Side-chain changes in a nanobody designed against RecX

The target was the regulatory protein RecX from Reinekea.

Target sequence: MSIWNAALGLLARREYSQHELKSKLSGKFPDSGEEIEQVLARLIDQGLQSDERYVDMWLNSQIEKGRGPVRITYDARQKGIAHLMESAMQAKNIDWFELAAACLQRKFSAVADQKEKARAYRFLSYRGFNPDMIRYAVEQLSTSDSSSFH

Starting nanobody, numbered sequentially along the chain: DVQLVESGGGLVQPGGSLRLSCAYSGSISSIAFIDWYRQAPGKERELVAGILVFGGGDADSTNYADSVKGRFTISRDSAKNTVYLQMNSLKPEDTAVYYCNAVVYRGGRLYDYWGQGTQVTVSS

Predicted complex (target, then binder):
């Protein structure tokens, strides 16, 4: 199996970042680094591989999963697309504070005491929201809850 | 600024174990992740393991390079501001300088701070 045909087989199933594709090809074809670089350059030139298409698909997926910007930007390093994240996030005009609040509402009906507040902070921290976004989300849930007493 | 000090490196026989420590200090509230990298002679520096340290909990979010999964464990002691890398079943291929890296998230970007490294040598 040639390196070219292996790459086409992977790309036929889904988008890959250049970095992820290189990693998979390096695993299949050890000691072929220069040939793999040539194949990757050709794939990019022909538009068969695009980090920009990968970023758009991947970022949408992360937002749908309710992931915060710290987690997303960190994980983007391992995909080789960290350098594209600022522009991609700006283009989508993402309101991370509202996303954190929506995420919290789906998991918690209320944050009534310090124990639940601590659980909410851990939940959103794990998902990669920063402390300011978490405070906002907890405040929004508490405010919404108070209005339901009428 | 963030300062990092690695320790725990040394010479060990194949199949042996070592525990590396990374003590972090300075502006530590801004650190999002602590990662271990390694660099063998003539090779590029590579990610070994990472752990989420920011946030208010003990919830661990860890990741590992495929070459070390099942053999290495990253963990933290937030009271001591220290991250550990437990390295079991060591192989000659694990011989490298191991670097601790602090990753700060600020303004939509990641910023890196590095320790000076600690040598790990796996040899009979």
């Amino acid at each position: 199996m040639s390196i070219w045909n292996a790459a086409l087989g992977l790309l036929a199933r889904r988008e890959y970042s250049q970095h992820e594709l290189k990693s998979k090809l390096s695993g299949k074809f050890p000691d072929s680094g220069e040939e793999i670089e040539q194949v990757l350059a050709r794939l990019i030139d022909q538009g068969l591989q695009s980090d920009e298409r990968y970023v758009d698909m991947w970022l949408n997926s992360q937002i749908e999963k309710g992931r915060g910007p710290v987690r997303i930007t960190y994980d983007a390093r391992q995909k080789g697309i960290a350098h594209l994240m600022e522009s991609a996030m700006q283009a989508k005009n993402i309101d991370w504070f509202e996303l954190a609040a929506a995420c919290l509402q789906r998991k918690f009906s209320a944050v009534a005491d310090q124990k639940e507040k601590a659980r909410a902070y851990r939940f959103l921290s794990y998902r990669g929201f920063n402390p300011d976004m978490i405070r906002y989300a907890v405040e929004q849930l508490s405010t919404s809850d108070s209005s339901s007493f009428h | 600024d963030v300062q990092l000090v690695e320790s725990g490196g040394g010479l060990v026989q194949p199949g042996g174990s070592l525990r590396l420590s990374c003590a972090y200090s300075g502006s530590i509230s801004s650190i999002a992740f602590i990662d271990w990298y390694r660099q063998a002679p003539g090779k590029e520096r590579e990610l070994v393991a990472g752990i989420l340290v920011f946030g208010g909990g003990d919830a661990d979010s860890t990741n590992y390079a495929d070459s070390v999964k099942g053999r290495f464990t990253i963990s933290r002691d937030s009271a001591k501001n220290t991250v550990y890398l437990q390295m079991n079943s060591l192989k000659p291929e694990d011989t490298a300088v191991y670097y601790c890296n602090a990753v700060v998230y600020r303004g939509g970007r990641l910023y890196d701070y590095w320790g000076q490294g600690t040598q790990v040598t796996v040899s009979s």

All structures and effects below come from computational prediction, and none was confirmed by experiment.

The first variant, Val103→Tyr + Tyr105→Thr in the binder's CDR3, was predicted to impair binding. Val103 had rested against the target's Arg77, whereas the bulkier tyrosine only grazed Thr73. Tyr105 had covered the target's Pro69, Val70 and Thr73, but the short threonine lay against Asn130 instead. The binder shifted, and its Asp35 traded a hydrogen bond with the target's Tyr74 for a salt bridge with Arg77. Losing the ring at 105 may have been costly, although the mutations were not separated. The starting design remained the incumbent, the best design so far.

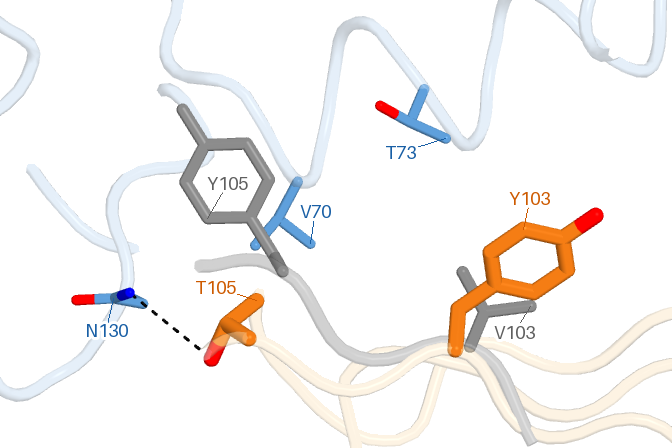
Val103→Tyr + Tyr105→Thr near the target's Val70, Thr73 and Asn130, with the old binder laid onto the new pose, old side chains in gray, new ones in orange and target residues in blue. Throughout, dashed lines are the polar contacts of just the one model drawn; a bond that most other predictions lack is treated as absent in the text.

With Gly55→Gln + Val103→Ala, predicted binding was essentially unchanged. In CDR2, glycine had brushed the target's Ser125, and glutamine made only glancing contact with Ser125 and Pro131. Alanine at 103 weakened the contact with the target's Arg77, suggesting that the valine's packing was not essential. Neither mutation was kept.

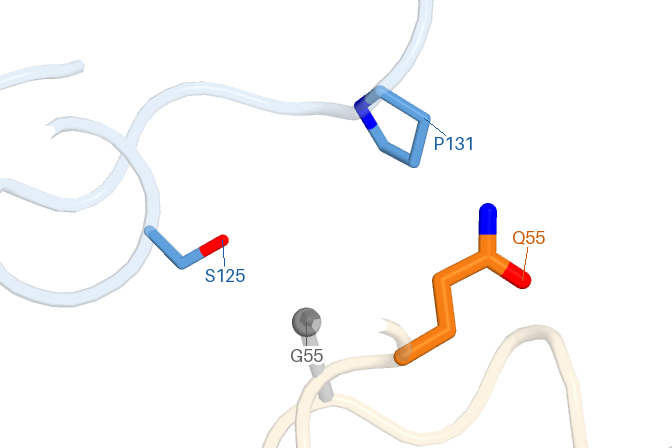
Gly55→Gln beside the target's Ser125 and Pro131.

Asp35→Ile + Gly55→Pro was computed to be favorable. Isoleucine at 35, in CDR1, could not form the aspartate's hydrogen bond to the target's Tyr74 but still packed against that residue. Proline, which restricts backbone motion, settled against the target's Ser125. The pose shifted so that the binder's Phe33 gained contact with the target's Thr73 and Arg77, and the backbone of its Gly50 hydrogen-bonded to Tyr74. Meanwhile the binder's Phe54 left Val70, Asn130 and Pro131. The benefit may have come from this reseating as a whole. The variant became the incumbent.

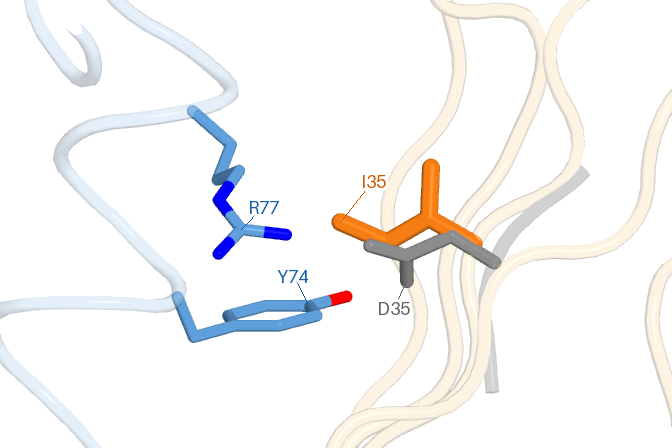
Asp35→Ile near the target's Tyr74 and Arg77, with the old binder laid onto the new pose.

The predicted effect of Ala32→Pro + Gly108→Pro was strongly negative. Ala32 in CDR1 had lain against the target's Val70, while Gly108 in CDR3 had no consistent contact. The variant could not be placed reliably on the target, so its contacts offered no explanation. Either proline might have forced its loop out of shape, and both were discarded.

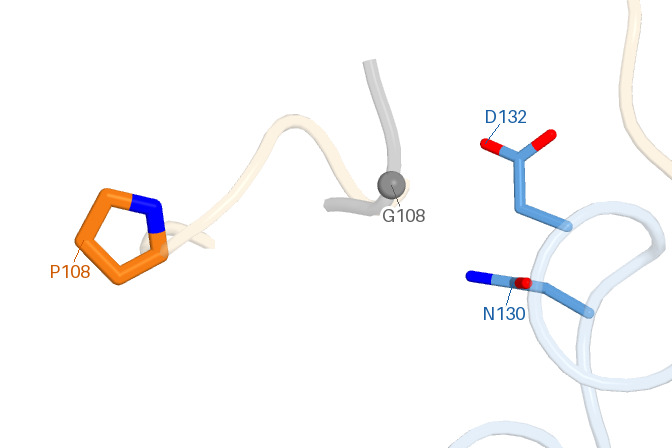
Gly108→Pro near the target's Asn130 and Asp132, with the variant laid onto the incumbent's pose.

Ala32→Phe + Leu52→Trp + Gly108→Ala greatly reduced predicted binding and was set aside. Leu52 in CDR2 had fitted against the target's Arg71 and Tyr74, and Ala32 against Val70. No dependable pose emerged. Large rings at these already occupied sites could have crowded the interface, though the loss of a flexible glycine at 108 may also have contributed.

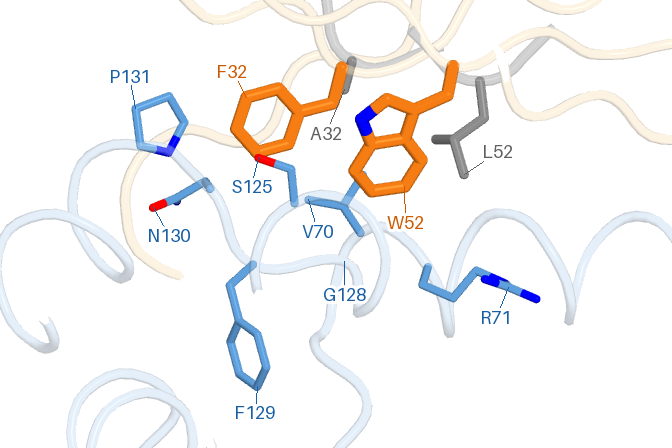
Ala32→Phe and Leu52→Trp amid target residues including Val70, Arg71, Ser125 and Pro131.

Ile35→Thr + Ile51→Thr + Leu52→Val was computed to be highly unfavorable, and the incumbent stood. All three original side chains had touched the target's Tyr74, Ile51 only lightly. Their replacements were smaller, and the threonines more polar, which plausibly stripped nonpolar support from around that ring. The binding mode was too uncertain to confirm this.

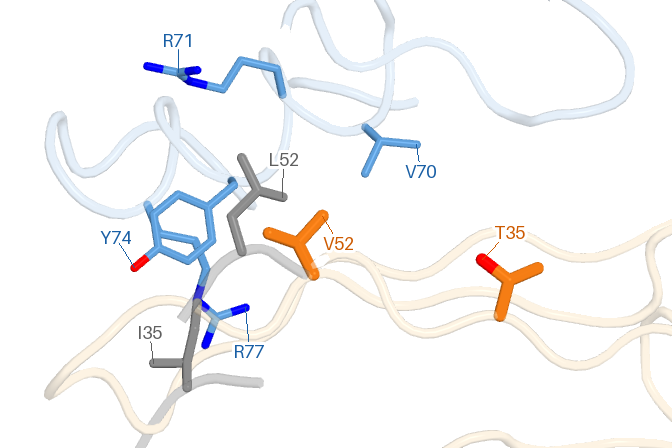
Ile35→Thr and Leu52→Val near the target's Val70, Arg71, Tyr74 and Arg77.

For Ile35→Asp + Val103→Gly + Gly108→Asn, predicted binding fell sharply. The mutations removed the isoleucine lying against the target's Tyr74 and the valine skimming Arg77, and no credible pose resulted. Since the starting design had accommodated Asp35, the CDR3 changes were the likelier cause, perhaps because moving a glycine altered the loop's preferred shape. Nothing was retained.

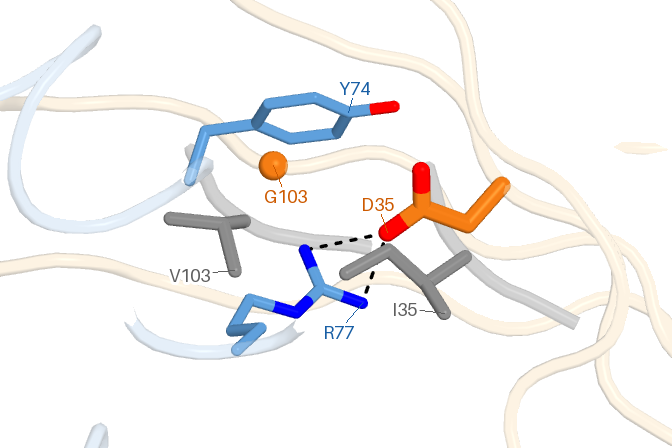
Ile35→Asp and Val103→Gly near the target's Tyr74 and Arg77.

Ala32→Ser + Arg109→His + Leu110→Phe was predicted to improve binding. Serine preserved the alanine's contact with the target's Val70, and neither arginine nor histidine at 109 engaged the target consistently. The clearest change was at 110 in CDR3, where leucine had reached only the target's Thr73 but phenylalanine spread across Pro69, Val70 and Thr73. A broad ring suits such a largely nonpolar helical surface, although its contribution was not isolated. Framework Ser61 also regained a hydrogen bond to the target's Arg71. All three mutations entered the incumbent.

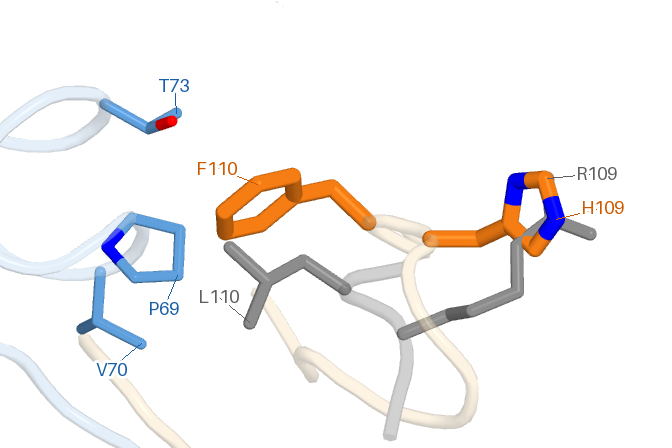
Arg109→His and Leu110→Phe beside the target's Pro69, Val70 and Thr73.

Predicted binding was reduced by Phe33→His + Asp58→Tyr. Phe33 had spanned the target's Thr73, Tyr74 and Arg77, and the smaller, more polar histidine lost Arg77. In CDR2, tyrosine at 58 lay against the target's Tyr121 and Ser125 but gave up the aspartate's salt bridge with Arg122. The binder's Phe54 and Phe110 also lost contact with the target's Tyr126 and Val70, respectively. The new packing apparently did not repay these losses, and the variant was dropped.

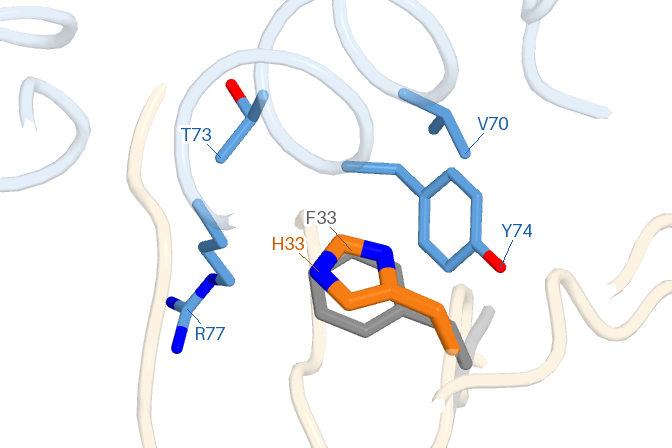
Phe33→His against the target's Val70, Thr73, Tyr74 and Arg77.

Ile35→Asp + Val53→Tyr left predicted binding about the same. In the incumbent, Ile35 now lay against the target's Arg77, and aspartate kept that contact while adding a salt bridge. Position 53 in CDR2 had no lasting contact with either side chain, and the backbone of the binder's Phe110 gained a hydrogen bond to the target's Glu86. The cost of drawing charged groups out of water may have offset the new polar interactions. The incumbent was kept.

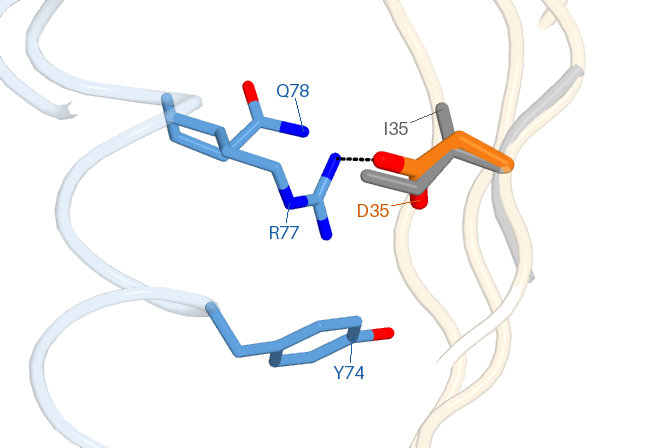
Ile35→Asp near the target's Tyr74, Arg77 and Gln78.

Leu52→Met + Pro55→Arg had a roughly neutral predicted effect and was not adopted. Methionine, flexible and similar to leucine in size, reproduced its packing against the target's Arg71 and Tyr74. Arginine lost the proline's by now faint contact with the target's Ser125, while the backbone of the binder's Tyr64 gained a hydrogen bond to Gln78. Proline therefore seemed dispensable at 55 in this setting.

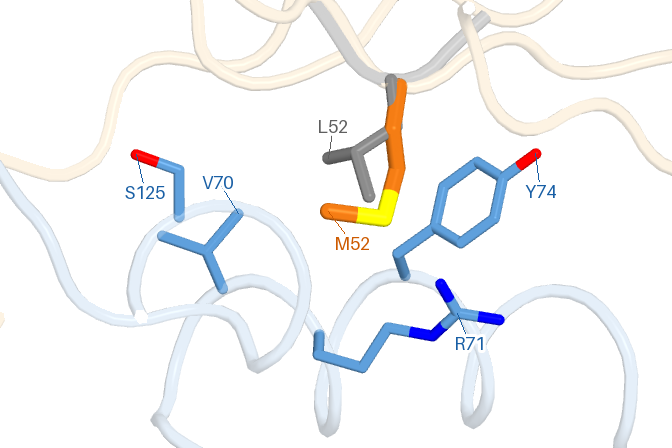
Leu52→Met among the target's Val70, Arg71, Tyr74 and Ser125.

Gly50→Phe + Leu52→Ile + Asp112→Gln was predicted to impair binding severely. The backbone of Gly50 had hydrogen-bonded to the target's Tyr74, a close approach that a bulky ring could obstruct. Isoleucine moved the branch point of residue 52 next to the backbone, and neutral glutamine could not maintain the salt bridge between Asp112 of CDR3 and the target's Arg77. Without a trustworthy pose, these causes could not be distinguished. The variant was rejected.

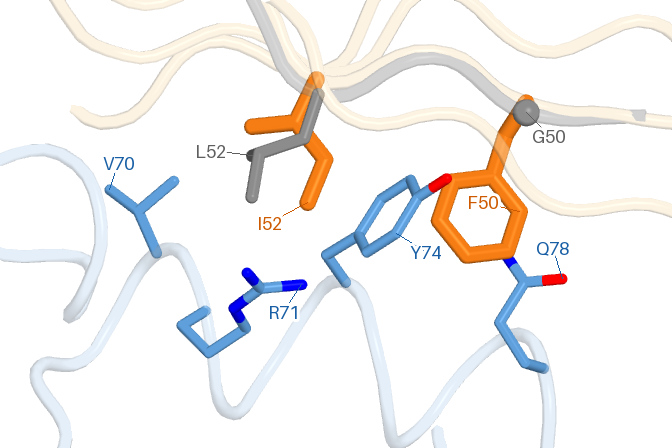
Gly50→Phe and Leu52→Ile near the target's Val70, Arg71, Tyr74 and Gln78, with the variant laid onto the incumbent's pose.

A large negative effect was predicted for Gly50→Lys + Tyr105→Ile + Phe110→Asp, which was not carried forward. Tyr105 had covered the target's Pro69, Val70, Asn130 and Met133, and Phe110 had covered Pro69, Val70 and Thr73. The variant removed both rings, introduced a charge where the surface was mostly nonpolar, and placed a long side chain at the close approach to the target's Tyr74. Any of these could explain why no convincing pose was found.

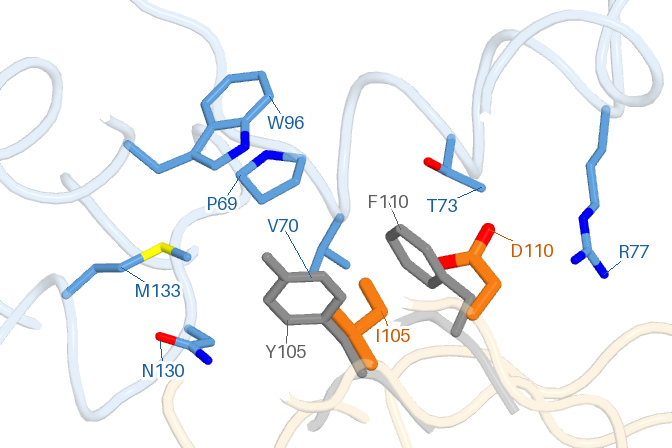
Tyr105→Ile and Phe110→Asp near target residues including Pro69, Val70, Thr73, Asn130 and Met133, with the variant laid onto the incumbent's pose.

With Ser32→Tyr + Tyr105→Met, predicted binding was much reduced. Tyrosine at 32 kept the contact with the target's Val70 and extended to Asn130 and Pro131. Methionine at 105, however, retained only Pro69, losing Val70, Asn130 and Met133. A ring supplied from CDR1 apparently could not substitute for the one in CDR3, or was itself too bulky. The incumbent stayed in place.

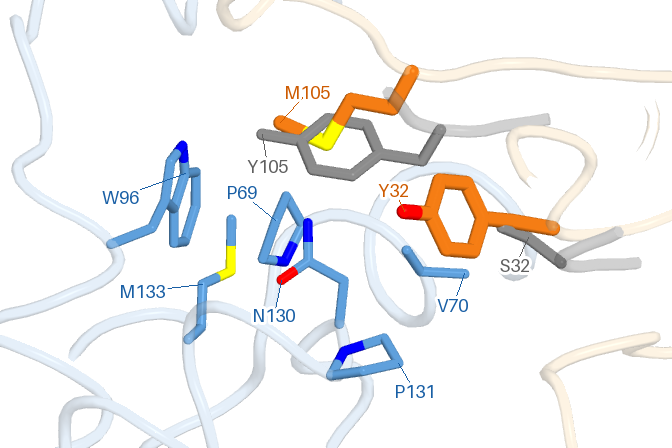
Ser32→Tyr and Tyr105→Met around the target's Pro69, Val70, Asn130, Pro131 and Met133.

Phe33→Trp + Ile35→Asp improved predicted binding. The larger indole ring kept the target's Thr73, Tyr74 and Arg77 and also reached Val70, while aspartate replaced packing against Arg77 with a salt bridge. In CDR3, the backbones of Tyr105, Gly108 and Phe110 gained hydrogen bonds to the target's Asn130, Gln90 and Glu86, respectively. In exchange, the binder's Phe110 left Pro69 and Val70, and its Asn101 lost a hydrogen bond to Arg77. Because Ile35→Asp had been neutral alongside Val53→Tyr, tryptophan was the likelier source of the gain, though the pair may have cooperated. This variant became the incumbent.

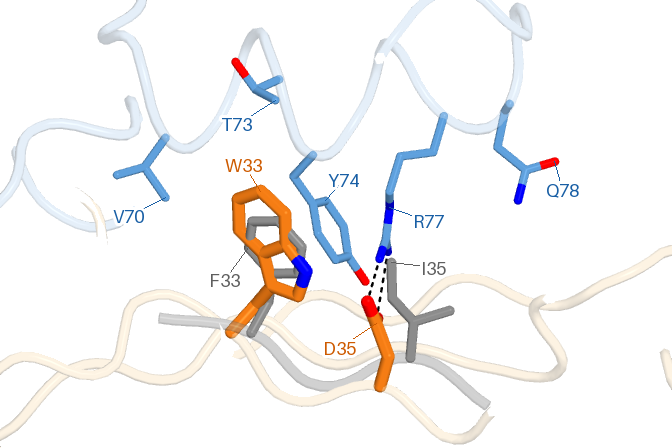
Phe33→Trp and Ile35→Asp along the target's Val70, Thr73, Tyr74, Arg77 and Gln78.

Ser29→Ala + Asp35→Asn + Leu52→Val was computed to be very unfavorable and was discarded. Alanine in CDR1 lost the serine's marginal contact with the target's Pro131. Uncharged asparagine hydrogen-bonded to the target's Tyr74 instead of pairing with Arg77, and the shorter valine left Arg71 and Tyr74 for Tyr126. The binder shifted, drawing its Trp33 off Thr73 and Arg77 and its Ser32 off Val70, although its Asp112 paired with Arg77 and its Phe110 returned to Val70. Uncharged isoleucine had been tolerated at 35, and Val52 had appeared in an earlier large loss, so shortening residue 52 was a reasonable suspect.

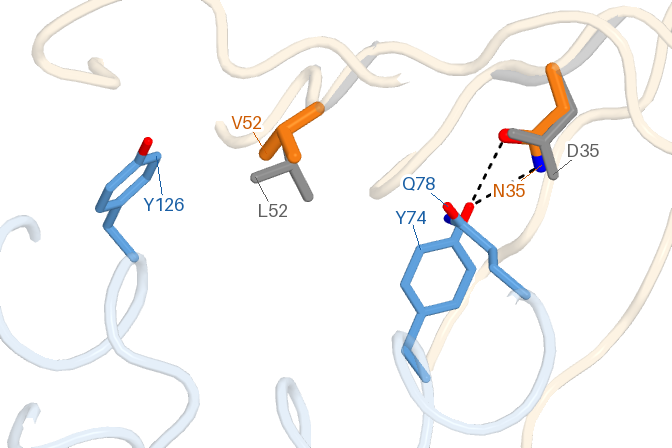
Asp35→Asn and Leu52→Val near the target's Tyr74, Gln78 and Tyr126, with the old binder laid onto the new pose.

The best design overall was the incumbent produced by Phe33→Trp + Ile35→Asp. Relative to the start it carried Ala32→Ser + Phe33→Trp + Gly55→Pro + Arg109→His + Leu110→Phe, with position 35 restored to aspartate. Its predicted binding was greatly improved, and its interface was modelled with confidence.

Final sequence: DVQLVESGGGLVQPGGSLRLSCAYSGSISSISWIDWYRQAPGKERELVAGILVFPGGDADSTNYADSVKGRFTISRDSAKNTVYLQMNSLKPEDTAVYYCNAVVYRGGHFYDYWGQGTQVTVSS

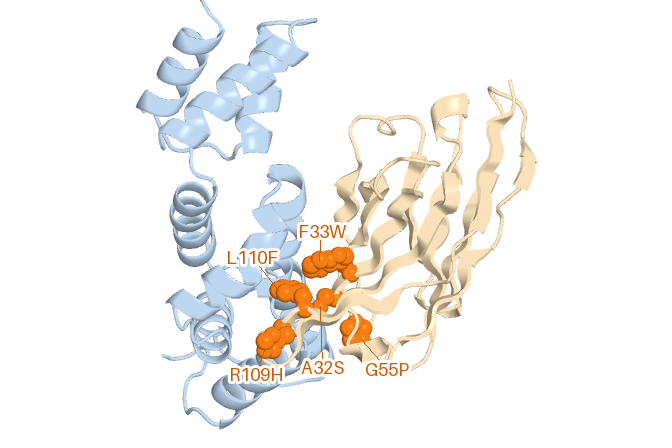
The final complex, with the target in pale blue, the binder in pale orange and side chains that differ from the start as orange spheres.

Taken together, the predictions favored a binder that covered the target's helical face from Pro69 to Arg77 with aromatic side chains. Trp33 spanned the target's Val70, Thr73, Tyr74 and Arg77, Tyr105 linked Pro69 and Val70 to Asn130 and Met133, and Phe110 lay on Thr73 and Met89. Around the target's Tyr74, they favored leucine or methionine at binder position 52 and glycine at 50. Aspartate at 35 complemented the target's Arg77, though isoleucine was also acceptable. Small residues suited position 32, and position 55 was permissive. Hydrogen bonds from the binder's His109 side chain and Phe110 backbone to the target's Glu86, and from its Gly108 backbone to Gln90, completed the CDR3 contacts.

The predictions disfavored variants that removed the ring at 105, put histidine at 33 or aspartate at 110, added bulk at 32 or 50, placed valine, isoleucine or tryptophan at 52, or replaced Gly108. Because every variant combined mutations, these preferences remained inferences rather than isolated effects.